# Editing a minibinder against a tetratricopeptide repeat protein

The target, a tetratricopeptide repeat-containing protein from Bacteroidota: MKRFNQAWLLDPKNENAYWGYAAVYFSFNDINEASKQLDKGLLLNPNSSNILTDKATIYMVSYMNDHQINNLNKAIEVFNQSYKIDPSNQNTLFKLSASYFYKKDCSNAWKYYNECVKLGEQPITREYTEALKNQCKM

The starting binder, 73 residues long: MMSLEERLRRLRESHREAAYELLRLLESGDDDEEAINRAMQELHRWYFDFFRVLLSFSVDGDRRRDRDRDRDR

The predicted pose of the binder on its target:
Amino acid sequence: MKRFNQAWLLDPKNENAYWGYAAVYFSFNDINEASKQLDKGLLLNPNSSNILTDKATIYMVSYMNDHQINNLNKAIEVFNQSYKIDPSNQNTLFKLSASYFYKKDCSNAWKYYNECVKLGEQPITREYTEALKNQCKM
Amino acid sequence: MMSLEERLRRLRESHREAAYELLRLLESGDDDEEAINRAMQELHRWYFDFFRVLLSFSVDGDRRRDRDRDRDR
């Protein structure tokens, strides 16, 4: 019987372990530790679209709680890093569109919305689509 | 009318089983890579659901506030 080394997901060279632990910490509402785990994952692979998207989501959550524009701008910066790495990541596209919606940047909100929809099966809610049309009439 | 904090708490509870399953797999030394990957994918679906809850709540609040503002002048 073949046994995995119990540490293969805890291997400091495996960014997926840090991505997984970050999700666990976030699910227990330990946002600070979740962010630290994502940073460790980015040290191993700075080009992980999934980890960048999760880190940007943490900034977006902070913005929605404290309404500090610096958090929204930081979220957009990190979502854009993820977009440059994988422009077909629909989770990134949806969240990037929503971030520009809150920034009242209608051109970019529609741009990333349309790119997400064009890829097919997509995460965008009807509620967001209606809000985007109302705020950003084309 | 459920508050944002209550909606997020319920979402965290609904994903707690996936979090515990991933921890169990990581600590047990289980060699089932597919089970580990499924648990990781299920738990990361939670980030997606979390954001959809945040966005849906904020959009609904803005629409209600606009209607109240019109009535209040």
């Amino acid at each position: 019987m073949k046994r995995f080394n119990q540490a293969w997901l805890l291997d400091p060279k495996n960014e997926n372990a840090y991505w997984g632990y970050a999700a666990v910490y976030f699910s227990f509402n330990d946002i600070n530790e979740a962010s630290k785990q994502l940073d460790k994952g980015l040290l191993l692979n700075p080009n992980s679209s999934n980890i960048l998207t999760d880190k940007a989501t943490i900034y977006m959550v902070s913005y929605m709680n404290d309404h500090q524009i610096n958090n929204l701008n930081k979220a957009i910066e990190v979502f854009n890093q993820s977009y440059k790495i994988d422009p077909s990541n629909q989770n990134t596209l949806f969240k990037l569109s929503a971030s520009y919606f809150y920034k009242k940047d209608c051109s970019n909100a529609w741009k990333y919305y349309n790119e997400c929809v064009k890829l097919g099966e997509q995460p965008i809610t009807r509620e967001y689509t209606e809000a985007l049309k109302n705020q950003c009439k084309m | 009318m459920m508050s944002l904090e209550e909606r997020l708490r319920r979402l965290r509870e609904s994903h707690r089983e996936a979090a515990y399953e991933l921890l169990r797999l990581l600590e047990s030394g289980d060699d089932d890579e597919e089970a580990i990957n499924r648990a990781m994918q299920e738990l990361h679906r939670w980030y997606f659901d979390f954001f959809r809850v945040l966005l849906s709540f904020s959009v609904d609040g803005d629409r209600r506030r606009d209607r109240d503002r019109d009535r209040d002048r």

The site is a mostly helical surface, running from the target's N5 to A131, that mixes aromatic, aliphatic and polar side chains. The binder has two helices joined by a loop, and at the outset it cannot be placed on the target with confidence. All structures and effects on binding described here come from computational prediction, not from experiment. Each candidate is built from the current lead and compared with it.

## 1. What does G29I/L54F do?

It scores below the starting design. The binder's loop trades a flexible glycine for a branched isoleucine, and helix 2 gains an aromatic ring at position 54. Neither design docks convincingly, so there are no reliable contacts to explain the difference. The starting design remains the current lead.

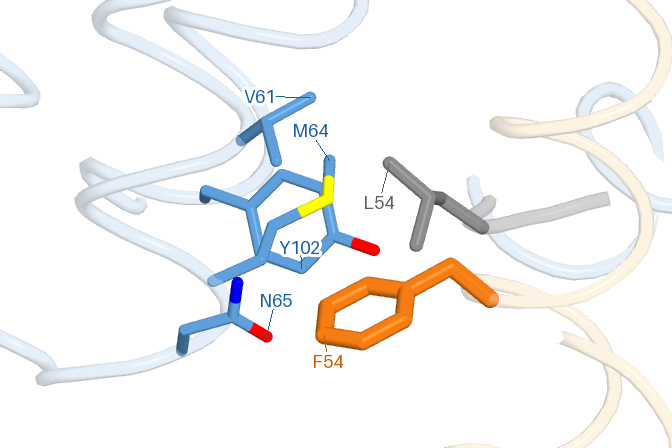
The binder's L54F is shown near the target's V61, M64, N65 and Y102, with the old side chain gray, the new one orange and target residues blue. Dashes in these pictures mark polar contacts in a single prediction; the text goes by what most predictions agree on, which may be fewer bonds.

## 2. How does L23M/W46F fare?

This candidate is predicted to bind far more tightly, and both edits are carried forward. The binder now settles into a defined position. Its F46, in helix 2, rests against the target's F26 and S27, while M23, in helix 1, grazes the target's V24. Phenylalanine may fit where the larger tryptophan cannot, though the two edits arrive together and neither can take the credit alone.

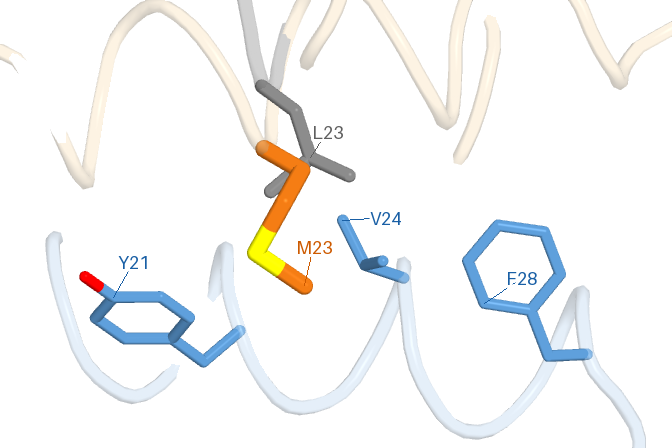
The binder's L23M is shown with the target's Y21, V24 and F28.

## 3. What happens with F50W?

The result is a poorer predicted binder, and the edit is dropped. In helix 2, tryptophan meets the same target residues as phenylalanine, F26 and V61, while the binder's R12 loses a hydrogen bond to the target's N29. The larger ring finds no new partner and may nudge the binder out of position.

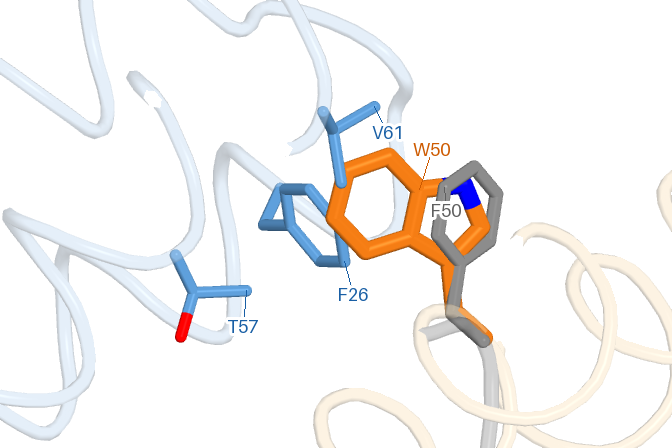
The binder's F50W is shown with the target's F26, T57 and V61.

## 4. What comes of F46H/R52D?

The pair scores far below the current lead and is discarded. Before these helix 2 edits, F46 lies against the target's F26 and S27, and R52 touches the target's F94 and T125 and hydrogen-bonds to the backbone of P123. Afterwards, no dependable binding position remains. A more polar ring at 46 or a short, negative side chain at 52 could each be responsible.

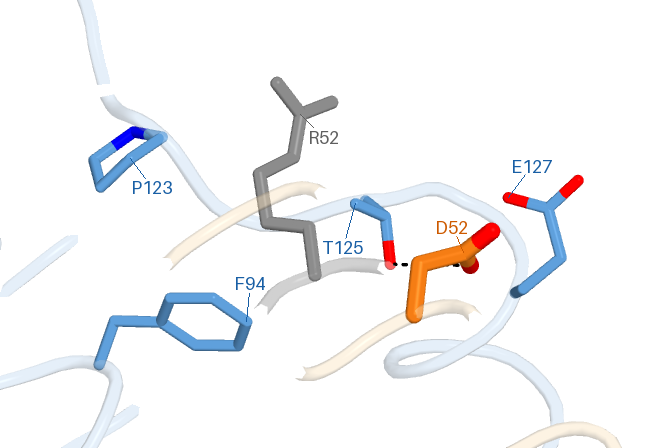
The binder's R52D is shown with the target's F94, P123, T125 and E127.

## 5. How does L25I/F51W compare?

Predicted binding is much weaker, so neither edit is kept. The binder's L25, in helix 1, has no lasting contact with the target, but F51, in helix 2, nestles among the target's T57, M60, M64, F94 and K95. The edited binder's placement becomes uncertain. Tryptophan plausibly overfills that pocket, although L25I might also disturb the binder's own fold.

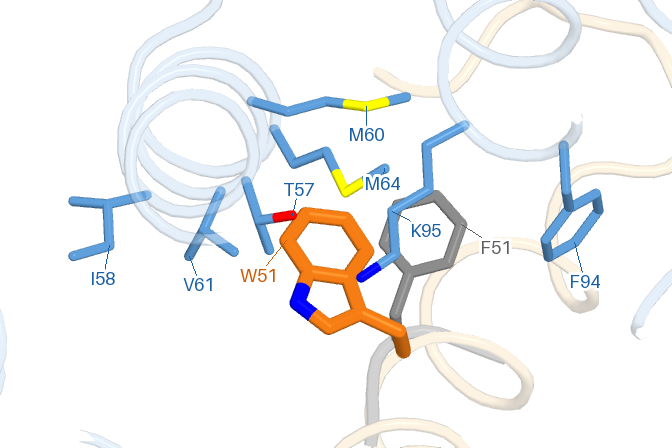
The binder's F51W is shown with the target's T57, M60, V61, M64, F94 and K95.

## 6. Where does D32L/L55I land?

It lands far below the current lead, which stays unchanged. The binder's loop residue D32 makes no consistent target contact, whereas L55, in helix 2, fits against the target's M64, F94, A98, Y102 and Y128. With both edits, the model no longer settles on a complex. Isoleucine branches closer to the backbone than leucine and may suit this pocket poorly, but an effect of the loop edit cannot be excluded.

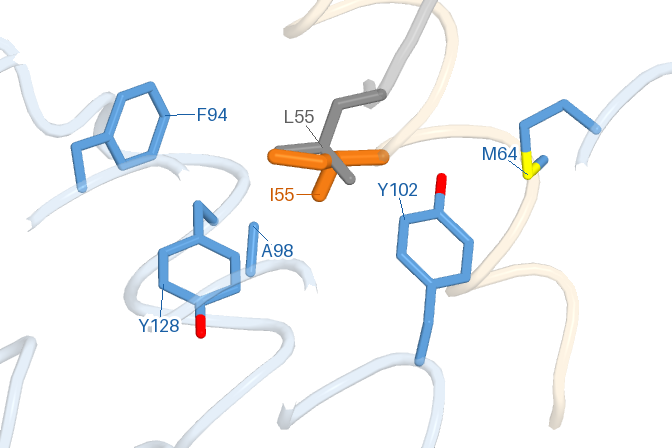
The binder's L55I is shown with the target's M64, F94, A98, Y102 and Y128.

## 7. What is the effect of E27K/F50H?

This is a better predicted binder, and it becomes the current lead. In helix 1, E27 only brushes the target's Y21, while K27 lies against it, as lysine's long hydrocarbon stem can. In helix 2, H50 keeps phenylalanine's contacts with the target's F26 and V61 using a smaller, more polar ring.

The gain comes even though the binder's R12 loses its hydrogen bond to the target's N29, and R52 loses both its contact with the target's F94 and its bond to the P123 backbone. Each edit's share is unknown.

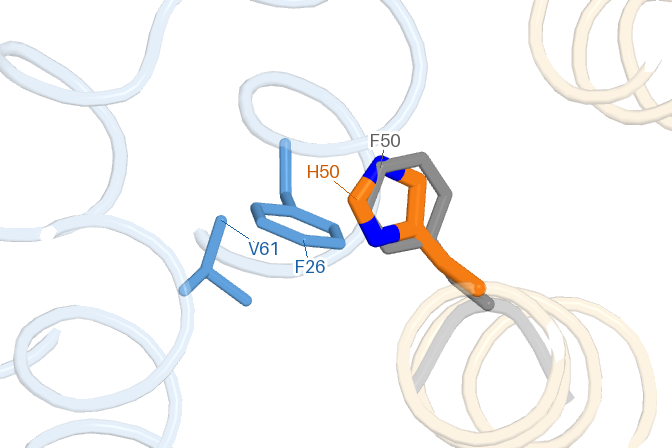
The binder's F50H is shown with the target's F26 and V61.

## 8. What does R16Y/D31N bring?

The candidate is predicted to bind more weakly and is set aside. In helix 1, Y16 leans on the target's F28, which arginine hardly reaches, but loop residue 31 draws back from the target's Q6. The binder's R52 regains its bond to the target's P123 backbone, while M40 leaves the target's N16 and H44 loses its hydrogen bond to the W19 backbone. The new aromatic contact apparently does not make up for the other shifts.

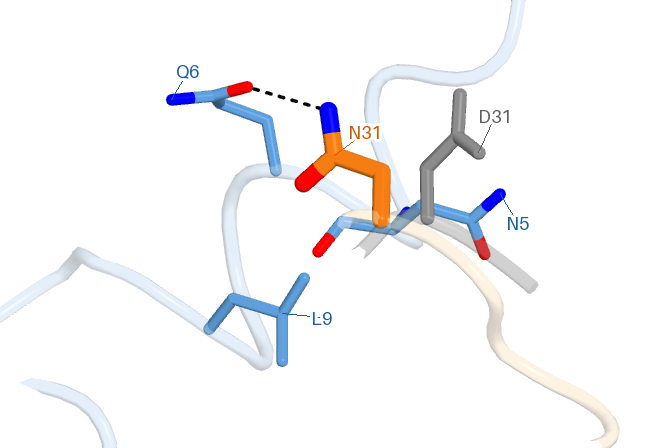
The binder's D31N is shown with the target's N5, Q6 and L9.

## 9. How does I36Q/F46I turn out?

A far poorer predicted binder results, and both edits are left behind. In the current lead's helix 2, I36 touches the target's W8, and F46 covers the target's F26 and S27. The candidate has no reliable docked arrangement. Glutamine makes one hydrophobic contact polar, and isoleucine removes a flat ring from the other, so either could contribute.

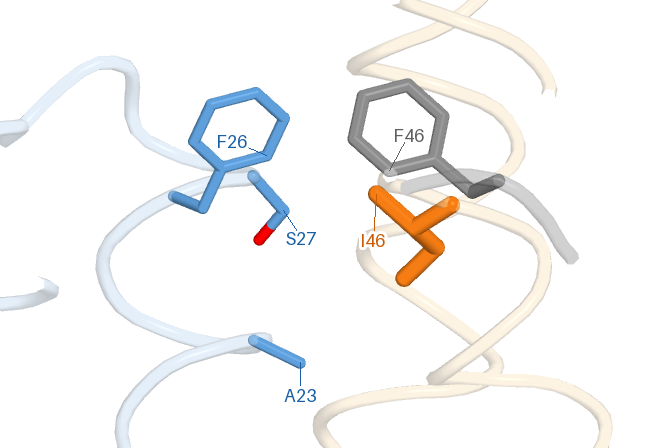
The binder's F46I is shown with the target's A23, F26 and S27.

## 10. What changes with Y47I?

The binder is predicted to bind more tightly, and this edit joins the current lead. In helix 2, tyrosine contacts the target's A23, F26, D54 and T57 and hydrogen-bonds to the D54 backbone. Isoleucine keeps only A23 and F26. Nearby, the binder's F51 exchanges the target's T57 for A98, and R52 returns to the target's F94. The smaller side chain may let the helix seat more comfortably, outweighing the lost hydrogen bond.

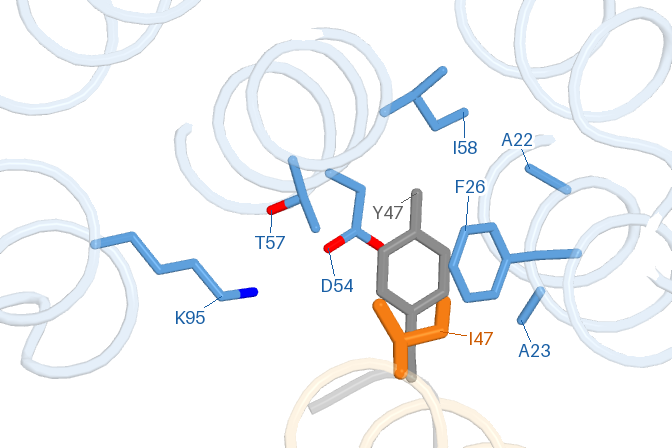
The binder's Y47I is shown with the target's A23, F26, D54 and T57 among its neighbors.

## 11. What follows from E33Q?

Predicted binding is about the same, so the current lead stands. At the start of helix 2, E33 touches and hydrogen-bonds to the target's Q6, whereas neutral glutamine holds no regular contact. The binder's H44 also loses its bond to the target's W19 backbone. Neither interaction appears essential.

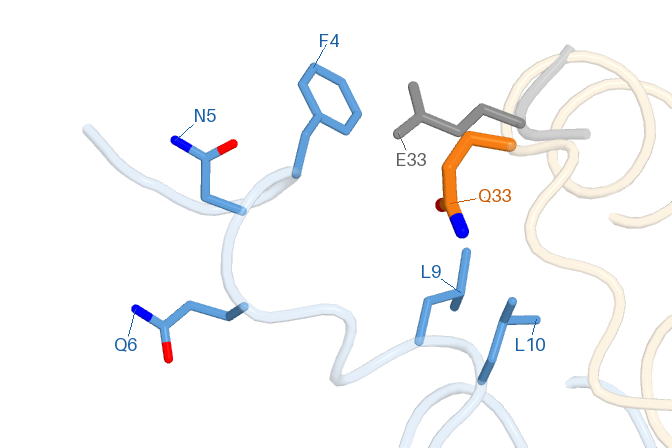
The binder's E33Q is shown with the target's F4, N5, Q6, L9 and L10.

## 12. How does D31T/H44Q perform?

It scores roughly level with the current lead and is not adopted. Loop position 31 has no stable target contact in either design. In helix 2, H44 touches the target's W19 and A23 and hydrogen-bonds to W19's side chain and backbone, while Q44 stays against W19 and bonds to the target's D54 instead. The binder's M40 picks up the target's A23, and M23 loses the target's Y25. One polar arrangement seems to substitute for another.

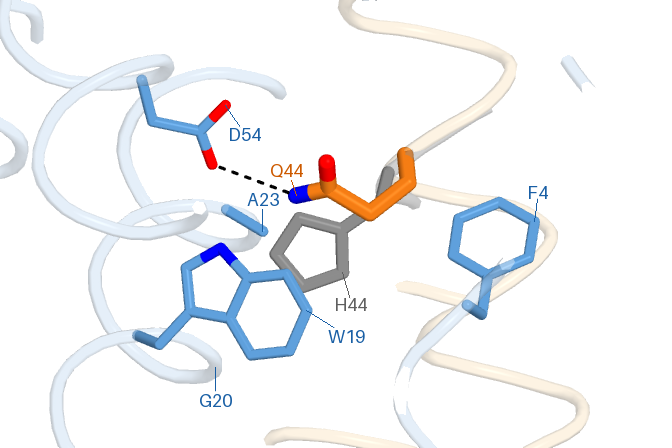
The binder's H44Q is shown with the target's F4, W19, G20, A23 and D54.

## 13. What does N37E do?

Little changes in predicted binding, and N37 is retained. This helix 2 asparagine has no persistent partner on the target, and glutamate only skims the target's R3. Opposite charges can attract, but such a glancing contact probably adds little.

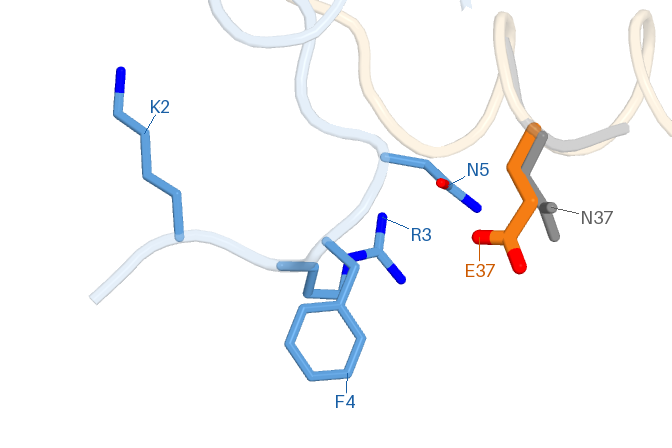
The binder's N37E is shown with the target's K2, R3, F4 and N5.

## 14. Where does R52Q stand?

It stands about even with the current lead, which keeps its arginine. In helix 2, glutamine preserves the contact with the target's F94, gives up T125 and adds a hydrogen bond to the P123 backbone. The binder's F48 loses the target's N91 and K95, and L55 loses the target's A98. These changes may offset each other, and a positive charge at 52 appears unnecessary.

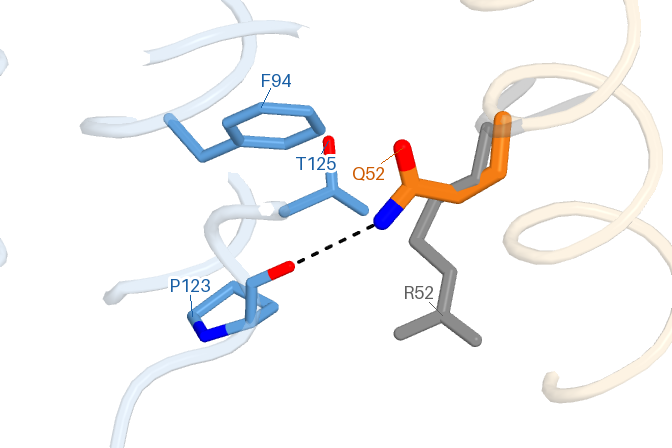
The binder's R52Q is shown with the target's F94, P123 and T125.

## 15. What comes of R52Q/V59I?

The pair is a comparable predicted binder and is not carried forward. Q52 again trades the target's T125 for a bond to the P123 backbone, with the same losses at the binder's F48 and L55. Further along helix 2, I59 keeps valine's contacts with the target's E127 and A131 but swaps F101 for Y128. Since R52Q alone is neutral, the extra carbon at 59 seems merely tolerated.

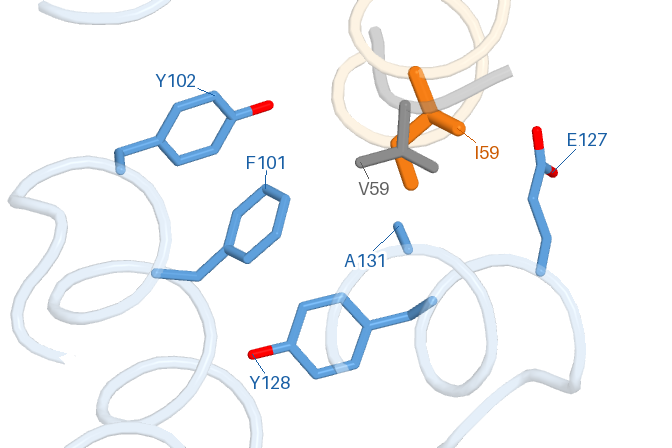
The binder's V59I is shown with the target's F101, Y102, E127, Y128 and A131.

## 16. How does R52Q/R67N compare?

Its predicted binding is essentially unchanged, and the current lead holds. Q52 still touches the target's F94 and bonds to the P123 backbone, while position 67, late in helix 2, stays free of the target as either residue. The binder's F48 loses the target's N91 and K95, and H44 loses its bond to the target's W19 backbone. The charge at 67 seems to matter little.

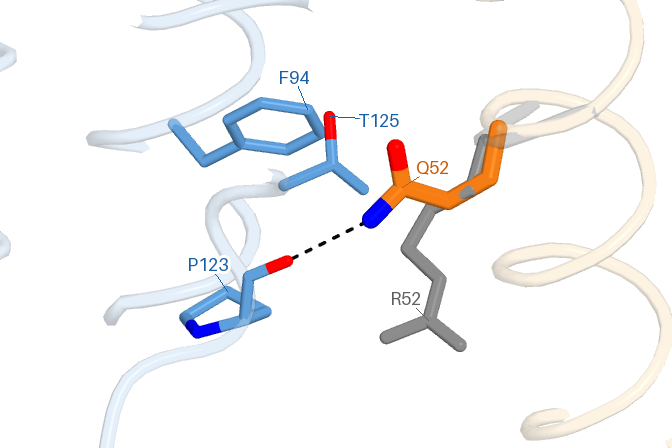
The binder's R52Q is shown with the target's F94, P123 and T125.

## 17. What happens with F46D?

This candidate scores far below the current lead and is rejected. Aspartate loses phenylalanine's contact with the target's F26 and scarcely reaches S27. The binder's M23 also loses the target's Y21 and Y25, and H44 loses the target's A23. This single edit suggests that the ring at 46 helps seat both helices, a job that a small, charged side chain does poorly.

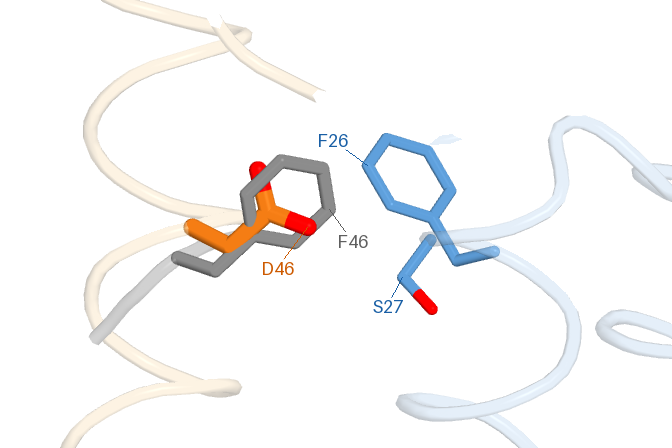
The binder's F46D is shown with the target's F26 and S27.

## Which design comes out on top?

The best is candidate 10, carrying L23M/E27K/W46F/Y47I/F50H. It is predicted to bind far more tightly than the starting design, and its interface is modelled with confidence.

Its sequence: MMSLEERLRRLRESHREAAYELMRLLKSGDDDEEAINRAMQELHRFIFDHFRVLLSFSVDGDRRRDRDRDRDR

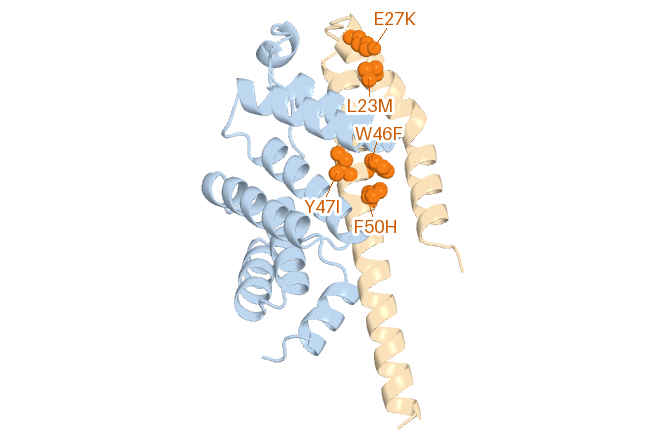
The whole final complex is shown with the target pale blue, the binder pale orange and the side chains that differ from the start as orange spheres.

## What does this target want from a binder?

The predictions favor a largely hydrophobic face on the binder's helix 2. Around the target's F26, they prefer phenylalanine at 46, isoleucine over tyrosine at 47, and a ring smaller than tryptophan at 50. Further along, the binder's F51 and L55 fill pockets around the target's M64, F94 and A98, flanked by the binder's F48, L54 and V59, while S58 hydrogen-bonds to the target's Y102.

Helix 1 adds a second patch, where the binder's L22, M23, L26 and K27 cover the target's surface from A17 to Y25. M23 and K27 both enter through paired edits, so their individual value is uncertain.

Binder positions 33, 37, 44, 52 and 67 accept some polar substitutions with little predicted effect, and a new hydrogen bond does not guarantee a gain. The clearest things to avoid are aspartate at 46 and tryptophan at 50. Histidine or isoleucine at 46, F51W, L55I, I36Q and R52D also warrant caution, although each appears only alongside another edit. Overall, the predictions favor side chains that fit their hydrophobic patch over those that simply add bulk.